# Mutating a minibinder against an Spx/MgsR family protein

The target is an Spx/MgsR family RNA polymerase-binding regulatory protein from Bacteria candidate phyla.

Target sequence: MTTTIYGIPNCQTVQKALKWLDNNNIAYTFWDYKKLGIDKSHLEKWCNMHTWQKVLNQSGMMWRKASPEAKEKVIDQASAIEYMITTPTSIKRPIIESDSKIVIGFNPESYATIFG

Starting binder sequence: SKEEKKDFLASQRMSLLKIVHEIIKALKKIVQKNFGGGEKKKLNKLLSKIEEAIFEIILKFFKGLRKIVDNQ

This is the structural model for those sequences.
């Protein structure tokens, strides 16, 4: 079982998830997608598993500050993925990928199910 | 064009970062199979530090290449 957690390291929600994994002795690797970027293949996998509406953070300040023209162009999975590639801070965080399972956000009940 | 060169550099940077990440994951899997308890935790932490150091080198290198392309 290999586990990757994606996010931004100084985000409180990401730090809560990292602490949960450490406390439960789960080995993981961390991918800082603001620093390193994220590619289309990862975003496609996540959106296929959950929907683009769940992967894109539409409730945060980044989305609220996006221009009306940018928001208008995000209408489906393909356009959402193009937006998230150019604006990685618009991706919900954290995202945990463990084998074939993907969890969006800090969700200890889901984590307990996957790792328990 | 400058834009094409920049797109190529970004693509190569991502490919290299992903290769390093996969190597570190494979090494952590070897650690998980052969070590336990405190030693496993120490080795996993060391591998994460190695990964970050290699990432910083790669990022710095491609930043330099991008500056060269910008000046053409």
């Amino acid at each position: 079982m290999t586990t990757t957690i994606y996010g931004i390291p100084n985000c409180q929600t990401v730090q809560k998830a990292l602490k949960w994994l450490d406390n439960n002795n789960i080995a993981y690797t961390f991918w800082d997608y603001k620093k390193l970027g994220i590619d289309k293949s990862h975003l496609e996998k996540w959106c296929n598993m959950h929907t683009w509406q769940k992967v894109l953070n539409q409730s945060g300040m980044m989305w609220r500050k996006a221009s009306p023209e940018a928001k208008e162009k995000v209408i489906d999975q393909a356009s959402a993925i193009e937006y998230m590639i150019t604006t990685p801070t618009s991706i919900k965080r954290p995202i945990i990928e463990s084998d074939s399972k993907i969890v969006i956000g800090f969700n200890p009940e889901s984590y307990a199910t996957i790792f328990g | 064009s400058k834009e094409e060169k920049k797109d190529f550099l970004a693509s190569q940077r991502m490919s290299l970062l992903k290769i390093v990440h996969e190597i570190i994951k494979a090494l952590k899997k070897i650690v998980q199979k052969n070590f336990g308890g405190g030693e496993k935790k120490k080795l996993n932490k060391l591998l994460s530090k190695i990964e970050e150091a290699i990432f910083e080198i790669i990022l710095k290198f491609f930043k330099g290449l991008r500056k060269i392309v910008d000046n053409q």

All structures and binding effects here are computed, and however reasonable they look, none has been measured.

## Round 1: K18I and E51D

Lys18, on the binder's first helix, forms a salt bridge with target Asp39, while Glu51, on the second, only grazes target Phe30. With Ile and Asp in their places, predicted affinity is far lower, and the binder has no reliable docked position. Losing the charge pair is a plausible cause, though the two mutations cannot be separated.

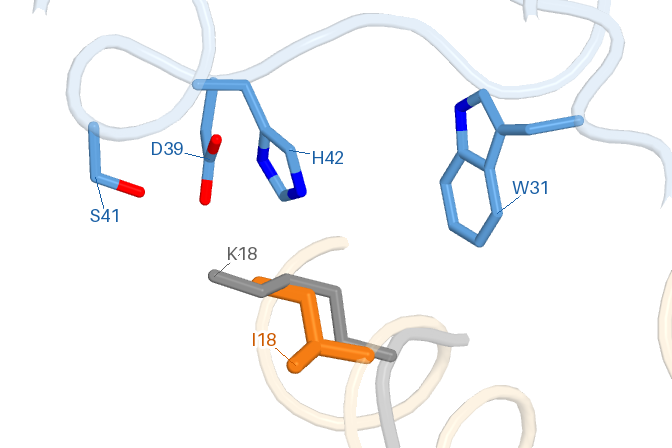
K18I, laid onto the earlier design's pose near target Trp31, Asp39, Ser41 and His42, with the old side chain gray, the new one orange and target residues blue. The close-ups each come from a single predicted structure, whose polar contacts are dashed; a bond that most other predictions lack is treated as absent in the text.

## Round 2: M14N

Binder Met14, in the first helix, lies against target Trp31 and the loop from Gly37 to Asp39. Asparagine here is predicted to impair binding severely. No convincing complex emerges, probably because a short polar amide cannot replace a long, greasy side chain against Trp31 and Ile38.

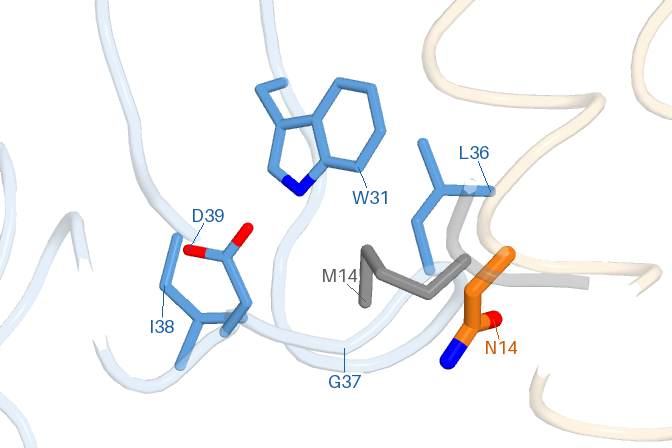
M14N beside target Trp31, Leu36, Gly37, Ile38 and Asp39.

## Round 3: L17H and K29R

On the first helix, Leu17 touches target Leu36 and Lys29 touches target Thr2. The double mutant comes out far behind in the prediction, and its placement is uncertain. I suspect the polar histidine, which would disturb a leucine-to-leucine contact, but the arginine may contribute.

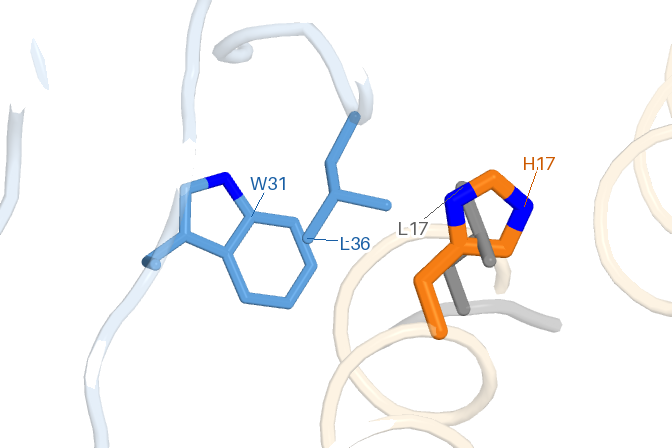
L17H with target Trp31 and Leu36.

## Round 4: K29E and L59Q

Binder Lys29 rests on target Thr2, and Leu59, in the second helix, on target Lys35 and Leu36. Together these mutations are predicted to improve binding, and the variant becomes the current lead.

Glu29 reaches target Met1 and hydrogen-bonds to the Thr2 backbone, a job that suits a carboxylate because it can accept from a backbone NH. Gln59 keeps the Leu36 contact and bonds to the Lys35 backbone. Elsewhere, binder Arg13 bonds to the target's Leu36 backbone and binder Lys25 meets Thr2. Either mutation could account for the gain.

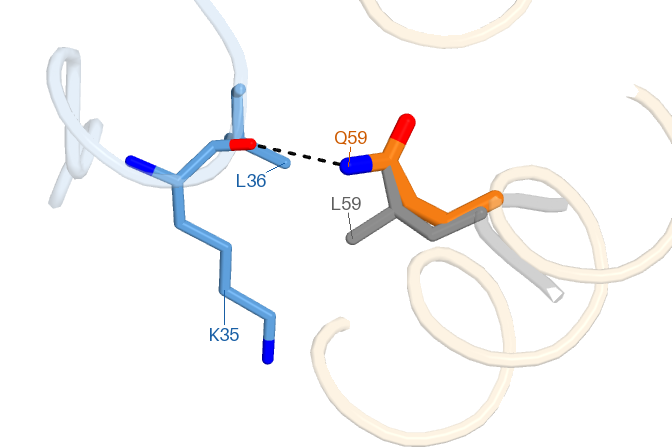
L59Q next to target Lys35 and Leu36.

## Round 5: E3K, S15I, I54L and Q59L

Binder Glu3, Ser15 and Ile54 make no lasting contact with the target, while Gln59, which reverts to leucine, bonds to the backbone of target Lys35. The combination comes out ahead in the prediction, and all four mutations are carried forward.

Leu59 again lies against Lys35 and Leu36, and the backbone bonds from binder positions 59 and 13 disappear. The other new residues stay off the interface. Better nonpolar packing or a steadier binder fold might be responsible, but the contacts do not settle it.

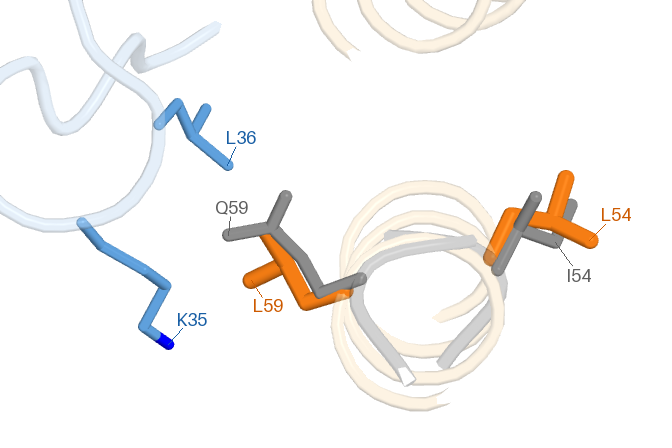
Q59L and I54L, with target Lys35 and Leu36.

## Round 6: K25I and E29D

Both first-helix residues engage target Thr2, Lys25 by contact and Glu29 through a hydrogen bond to its backbone. Predicted affinity is lower with this pair. Ile25 still touches Thr2, but Asp29 only brushes Met1 and Thr2, and binder Lys28 loses target Thr29. Aspartate may be too short to reach the backbone, although Ile25 could share the blame.

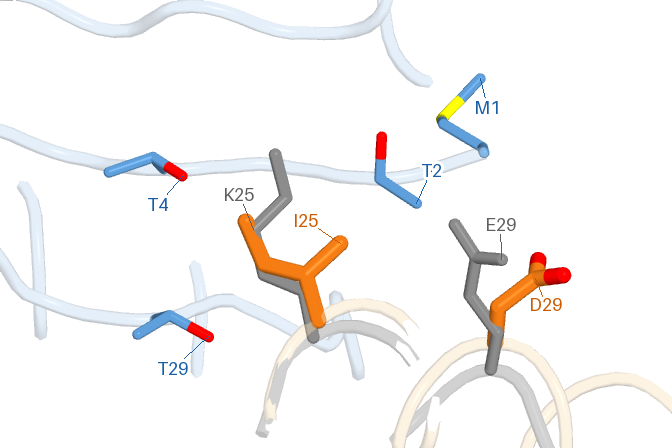
K25I and E29D near target Met1, Thr2, Thr4 and Thr29.

## Round 7: M14E

In the current lead, Met14 covers target Trp31, Gly37 and Ile38. Glutamate is predicted to be very harmful, and no dependable pose is found. It is closer to methionine in length than asparagine is, so the shared problem is probably polarity, perhaps compounded here by repulsion from target Asp39.

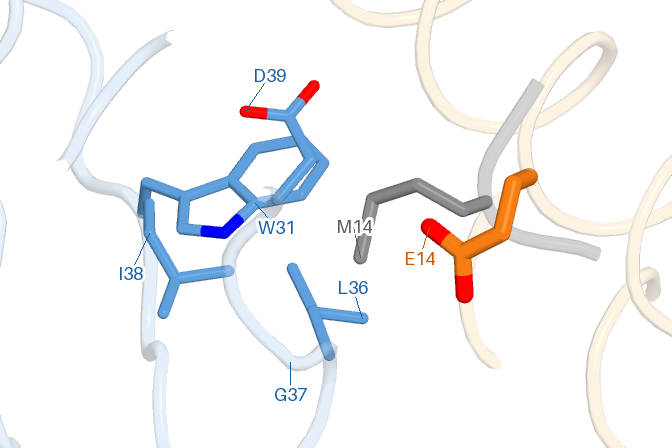
M14E beside target Trp31, Leu36, Gly37, Ile38 and Asp39.

## Round 8: K18F

This mutation alone replaces the binder lysine that pairs with target Asp39. It comes out behind in the prediction. Phe18 touches target Trp31, Asp39 and His42, but the salt bridge is gone, and binder Met14 and Lys28 lose Trp31 and Thr29 respectively. The ring seems not to repay the lost charge, and it may crowd Met14.

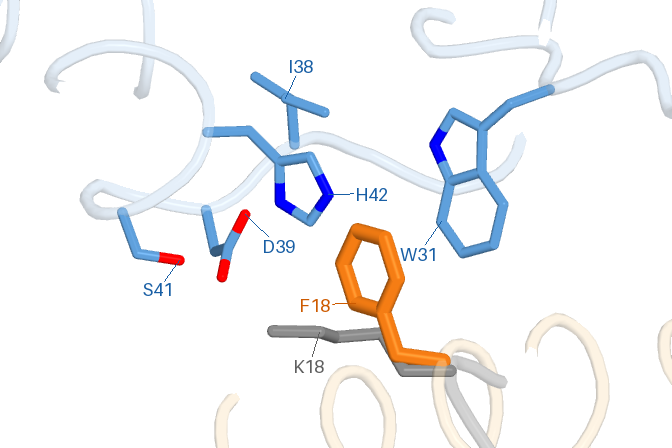
K18F among target Trp31, Ile38, Asp39, Ser41 and His42.

## Round 9: E51L

Glu51, on the binder's second helix, barely reaches target Thr29 and Phe30. Leucine is predicted to improve binding greatly, and this design takes over as the current lead.

Leu51 settles against Thr29. On the first helix, the Lys25 backbone now bonds to target Thr2 and Lys28 also touches that residue, while His21 gives up a bond to target Thr4. The likely explanation is that an unpaired charge beside the target's strand is costly, whereas leucine can cover the threonine's methyl group and let the binder seat better.

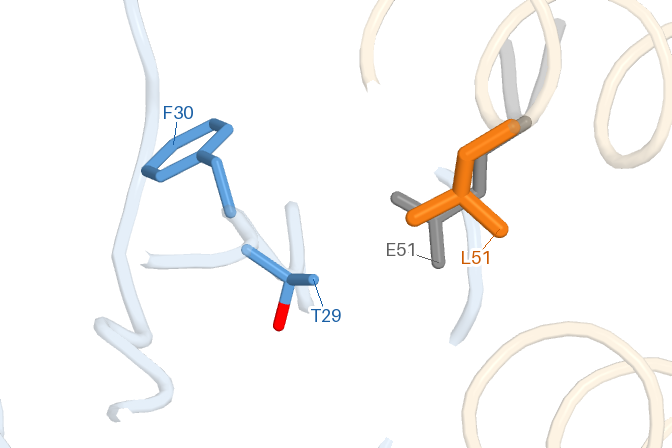
E51L against target Thr29 and Phe30.

## Round 10: L17F and Q32R

Binder Leu17 contacts target Trp31 and Leu36, and Gln32, further along the same helix, contacts target Ala27. Predicted affinity is essentially unchanged, so the current lead stays. Phe17 keeps both partners, suggesting room for a larger hydrophobe, while Arg32 only skims target Met1. Binder Lys18 gains a bond to target Ser41 and binder Glu52 loses its salt bridge to target Lys35, so gains and losses may cancel.

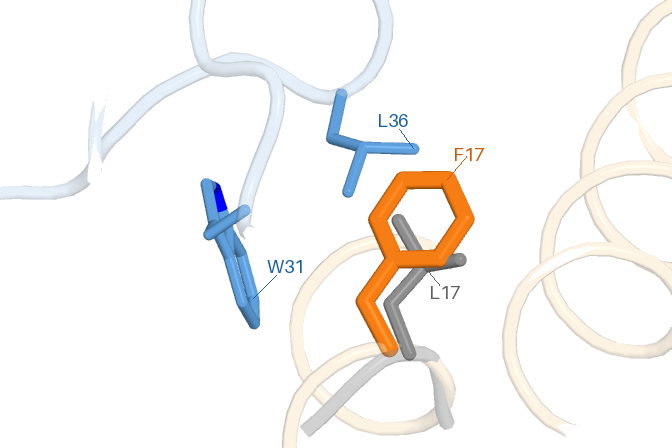
L17F with target Trp31 and Leu36.

## Round 11: K25R

Binder Lys25 touches target Thr2 and bonds to it through its own backbone. Arginine is predicted to be harmless but no improvement, and is not kept. Arg25 preserves that bond, adds hydrogen bonds to the Thr2 backbone and to Thr4, and reaches target Thr29. Such bonds may do little more than replace those made with water.

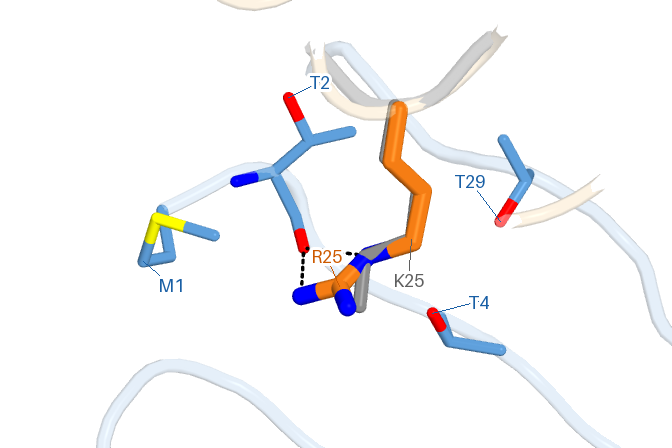
K25R near target Met1, Thr2, Thr4 and Thr29.

## Round 12: K18R, H21S, K28H and E29Q

All four sit on the first helix. Lys18 pairs with target Asp39, and His21 lies across target Thr4, Thr29 and Trp31, bonding to Thr29. Lys28 touches Thr2 and Thr29 and bonds to the target's Tyr28 backbone, while Glu29 bonds to the backbone of Met1 and Thr2. The set is predicted to impair binding.

Arg18 keeps the salt bridge and adds bonds to target Tyr6 and His42, and His28 keeps the Tyr28 bond. However, Ser21 retains only Trp31, Gln29 loses its backbone bonds, and binder Lys25 loses its bond to Thr2. A looser hold on the target's strands and N-terminus probably outweighs the additions.

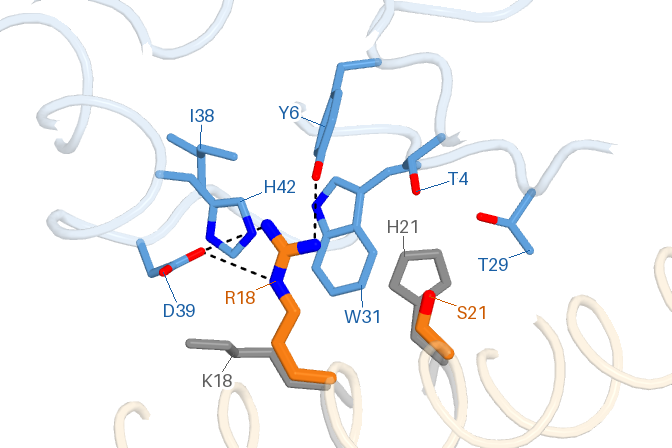
K18R and H21S with target Thr4, Tyr6, Thr29, Trp31, Ile38, Asp39 and His42.

## Round 13: K5E, Q32N, L46K and K60N

Of these binder residues, only Gln32 steadily touches the target, at Ala27. The variant comes out level in the prediction and is set aside. Asn32 makes only glancing contact with target Thr2 and Ala27, and the others remain off the interface, which suggests that the Ala27 contact matters little.

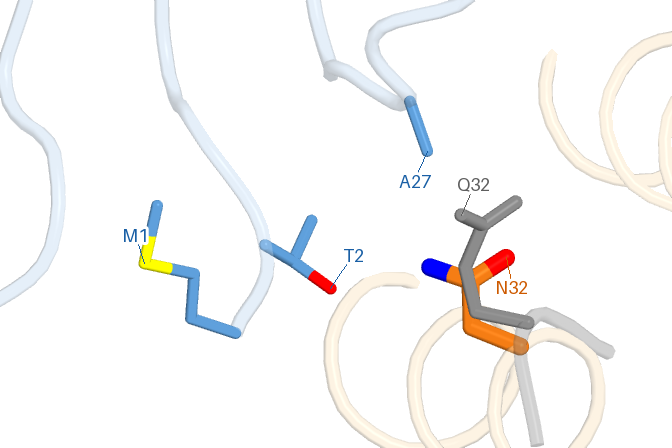
Q32N near target Met1, Thr2 and Ala27.

## Round 14: K18R, K25E, Q32N and L59I

In the current lead, Lys18 pairs with target Asp39, Lys25 holds Thr2, Gln32 touches Ala27, and Leu59 lies on Lys35 and Leu36. With all four replaced, predicted affinity is much lower.

Arg18 keeps the salt bridge and Asn32 bonds to the target's Met1 backbone, but Glu25 all but leaves Thr2 and Ile59 retains only Leu36. Binder His21 shifts its bond from Thr29 to Thr4, and Lys28 trades the Tyr28 backbone for Thr29. K25E and L59I are the likelier culprits, though neither is isolated.

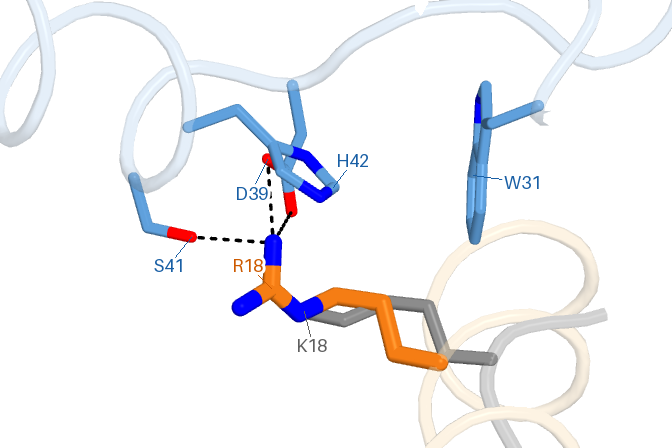
K18R near target Trp31, Asp39, Ser41 and His42.

## Round 15: K18R

Here only the binder's Lys18, the partner of target Asp39, changes. The swap is predicted to be neutral, and lysine stays. Arg18 maintains the salt bridge and bonds to target Ser41 and His42, so the positive charge appears to be what counts. The losses in rounds 12 and 14 therefore probably come from the accompanying mutations.

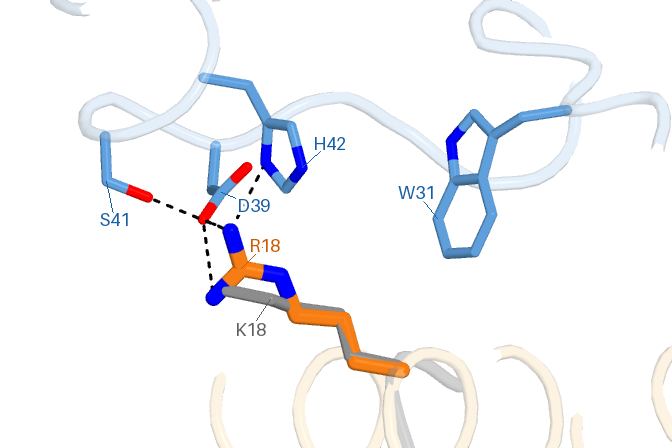
K18R on its own, with target Trp31, Asp39, Ser41 and His42.

## Round 16: K28P

Binder Lys28, within the first helix, touches target Thr2 and Thr29 and bonds to the Tyr28 backbone. Proline comes out far behind in the prediction. Pro28 makes no stable contact, and binder His21, Lys25 and Gln32 each lose an interaction. Lacking a backbone NH, proline probably distorts the helix as well as removing the lysine's reach.

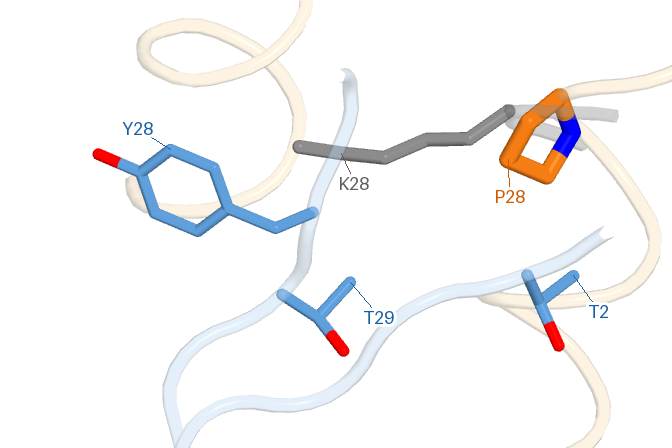
K28P near target Thr2, Tyr28 and Thr29.

## The final design

The best design is that of round 9, carrying E3K, S15I, K29E, E51L and I54L. It comes out far ahead of the start in the prediction, with a confidently modelled interface.

Final binder sequence: SKKEKKDFLASQRMILLKIVHEIIKALKEIVQKNFGGGEKKKLNKLLSKILEALFEIILKFFKGLRKIVDNQ

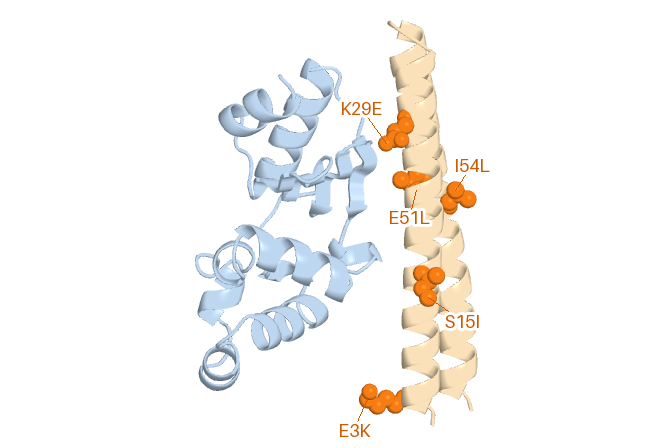
The final complex, with the target pale blue, the binder pale orange and the side chains that differ from the start as orange spheres.

## What this target wants

The predictions favor nonpolar cover for target Trp31, Leu36 and Ile38, supplied by binder Met14, Leu17, Phe55 and Leu59, with phenylalanine apparently tolerated at 17. They also favor leucine over glutamate at binder position 51, against target Thr29, the clearest gain from a single mutation.

Around that core, the modelled interface calls for lysine or arginine at binder position 18, opposite target Asp39. Binder Glu52 and Glu56 pair with target Lys35, though neither is mutated here. Along the target's strands and N-terminus, the favored binder residues are His21, lysine or arginine at 25, Lys28, and a glutamate at 29 to reach the backbone.

The predictions argue against polar residues at 14, losing the charge at 18 and proline at 28. Histidine at 17, serine at 21, glutamate at 25 and aspartate at 29 are suspect, but appear only in combinations. Extra hydrogen bonds from arginine at 18 or 25 bring no predicted gain.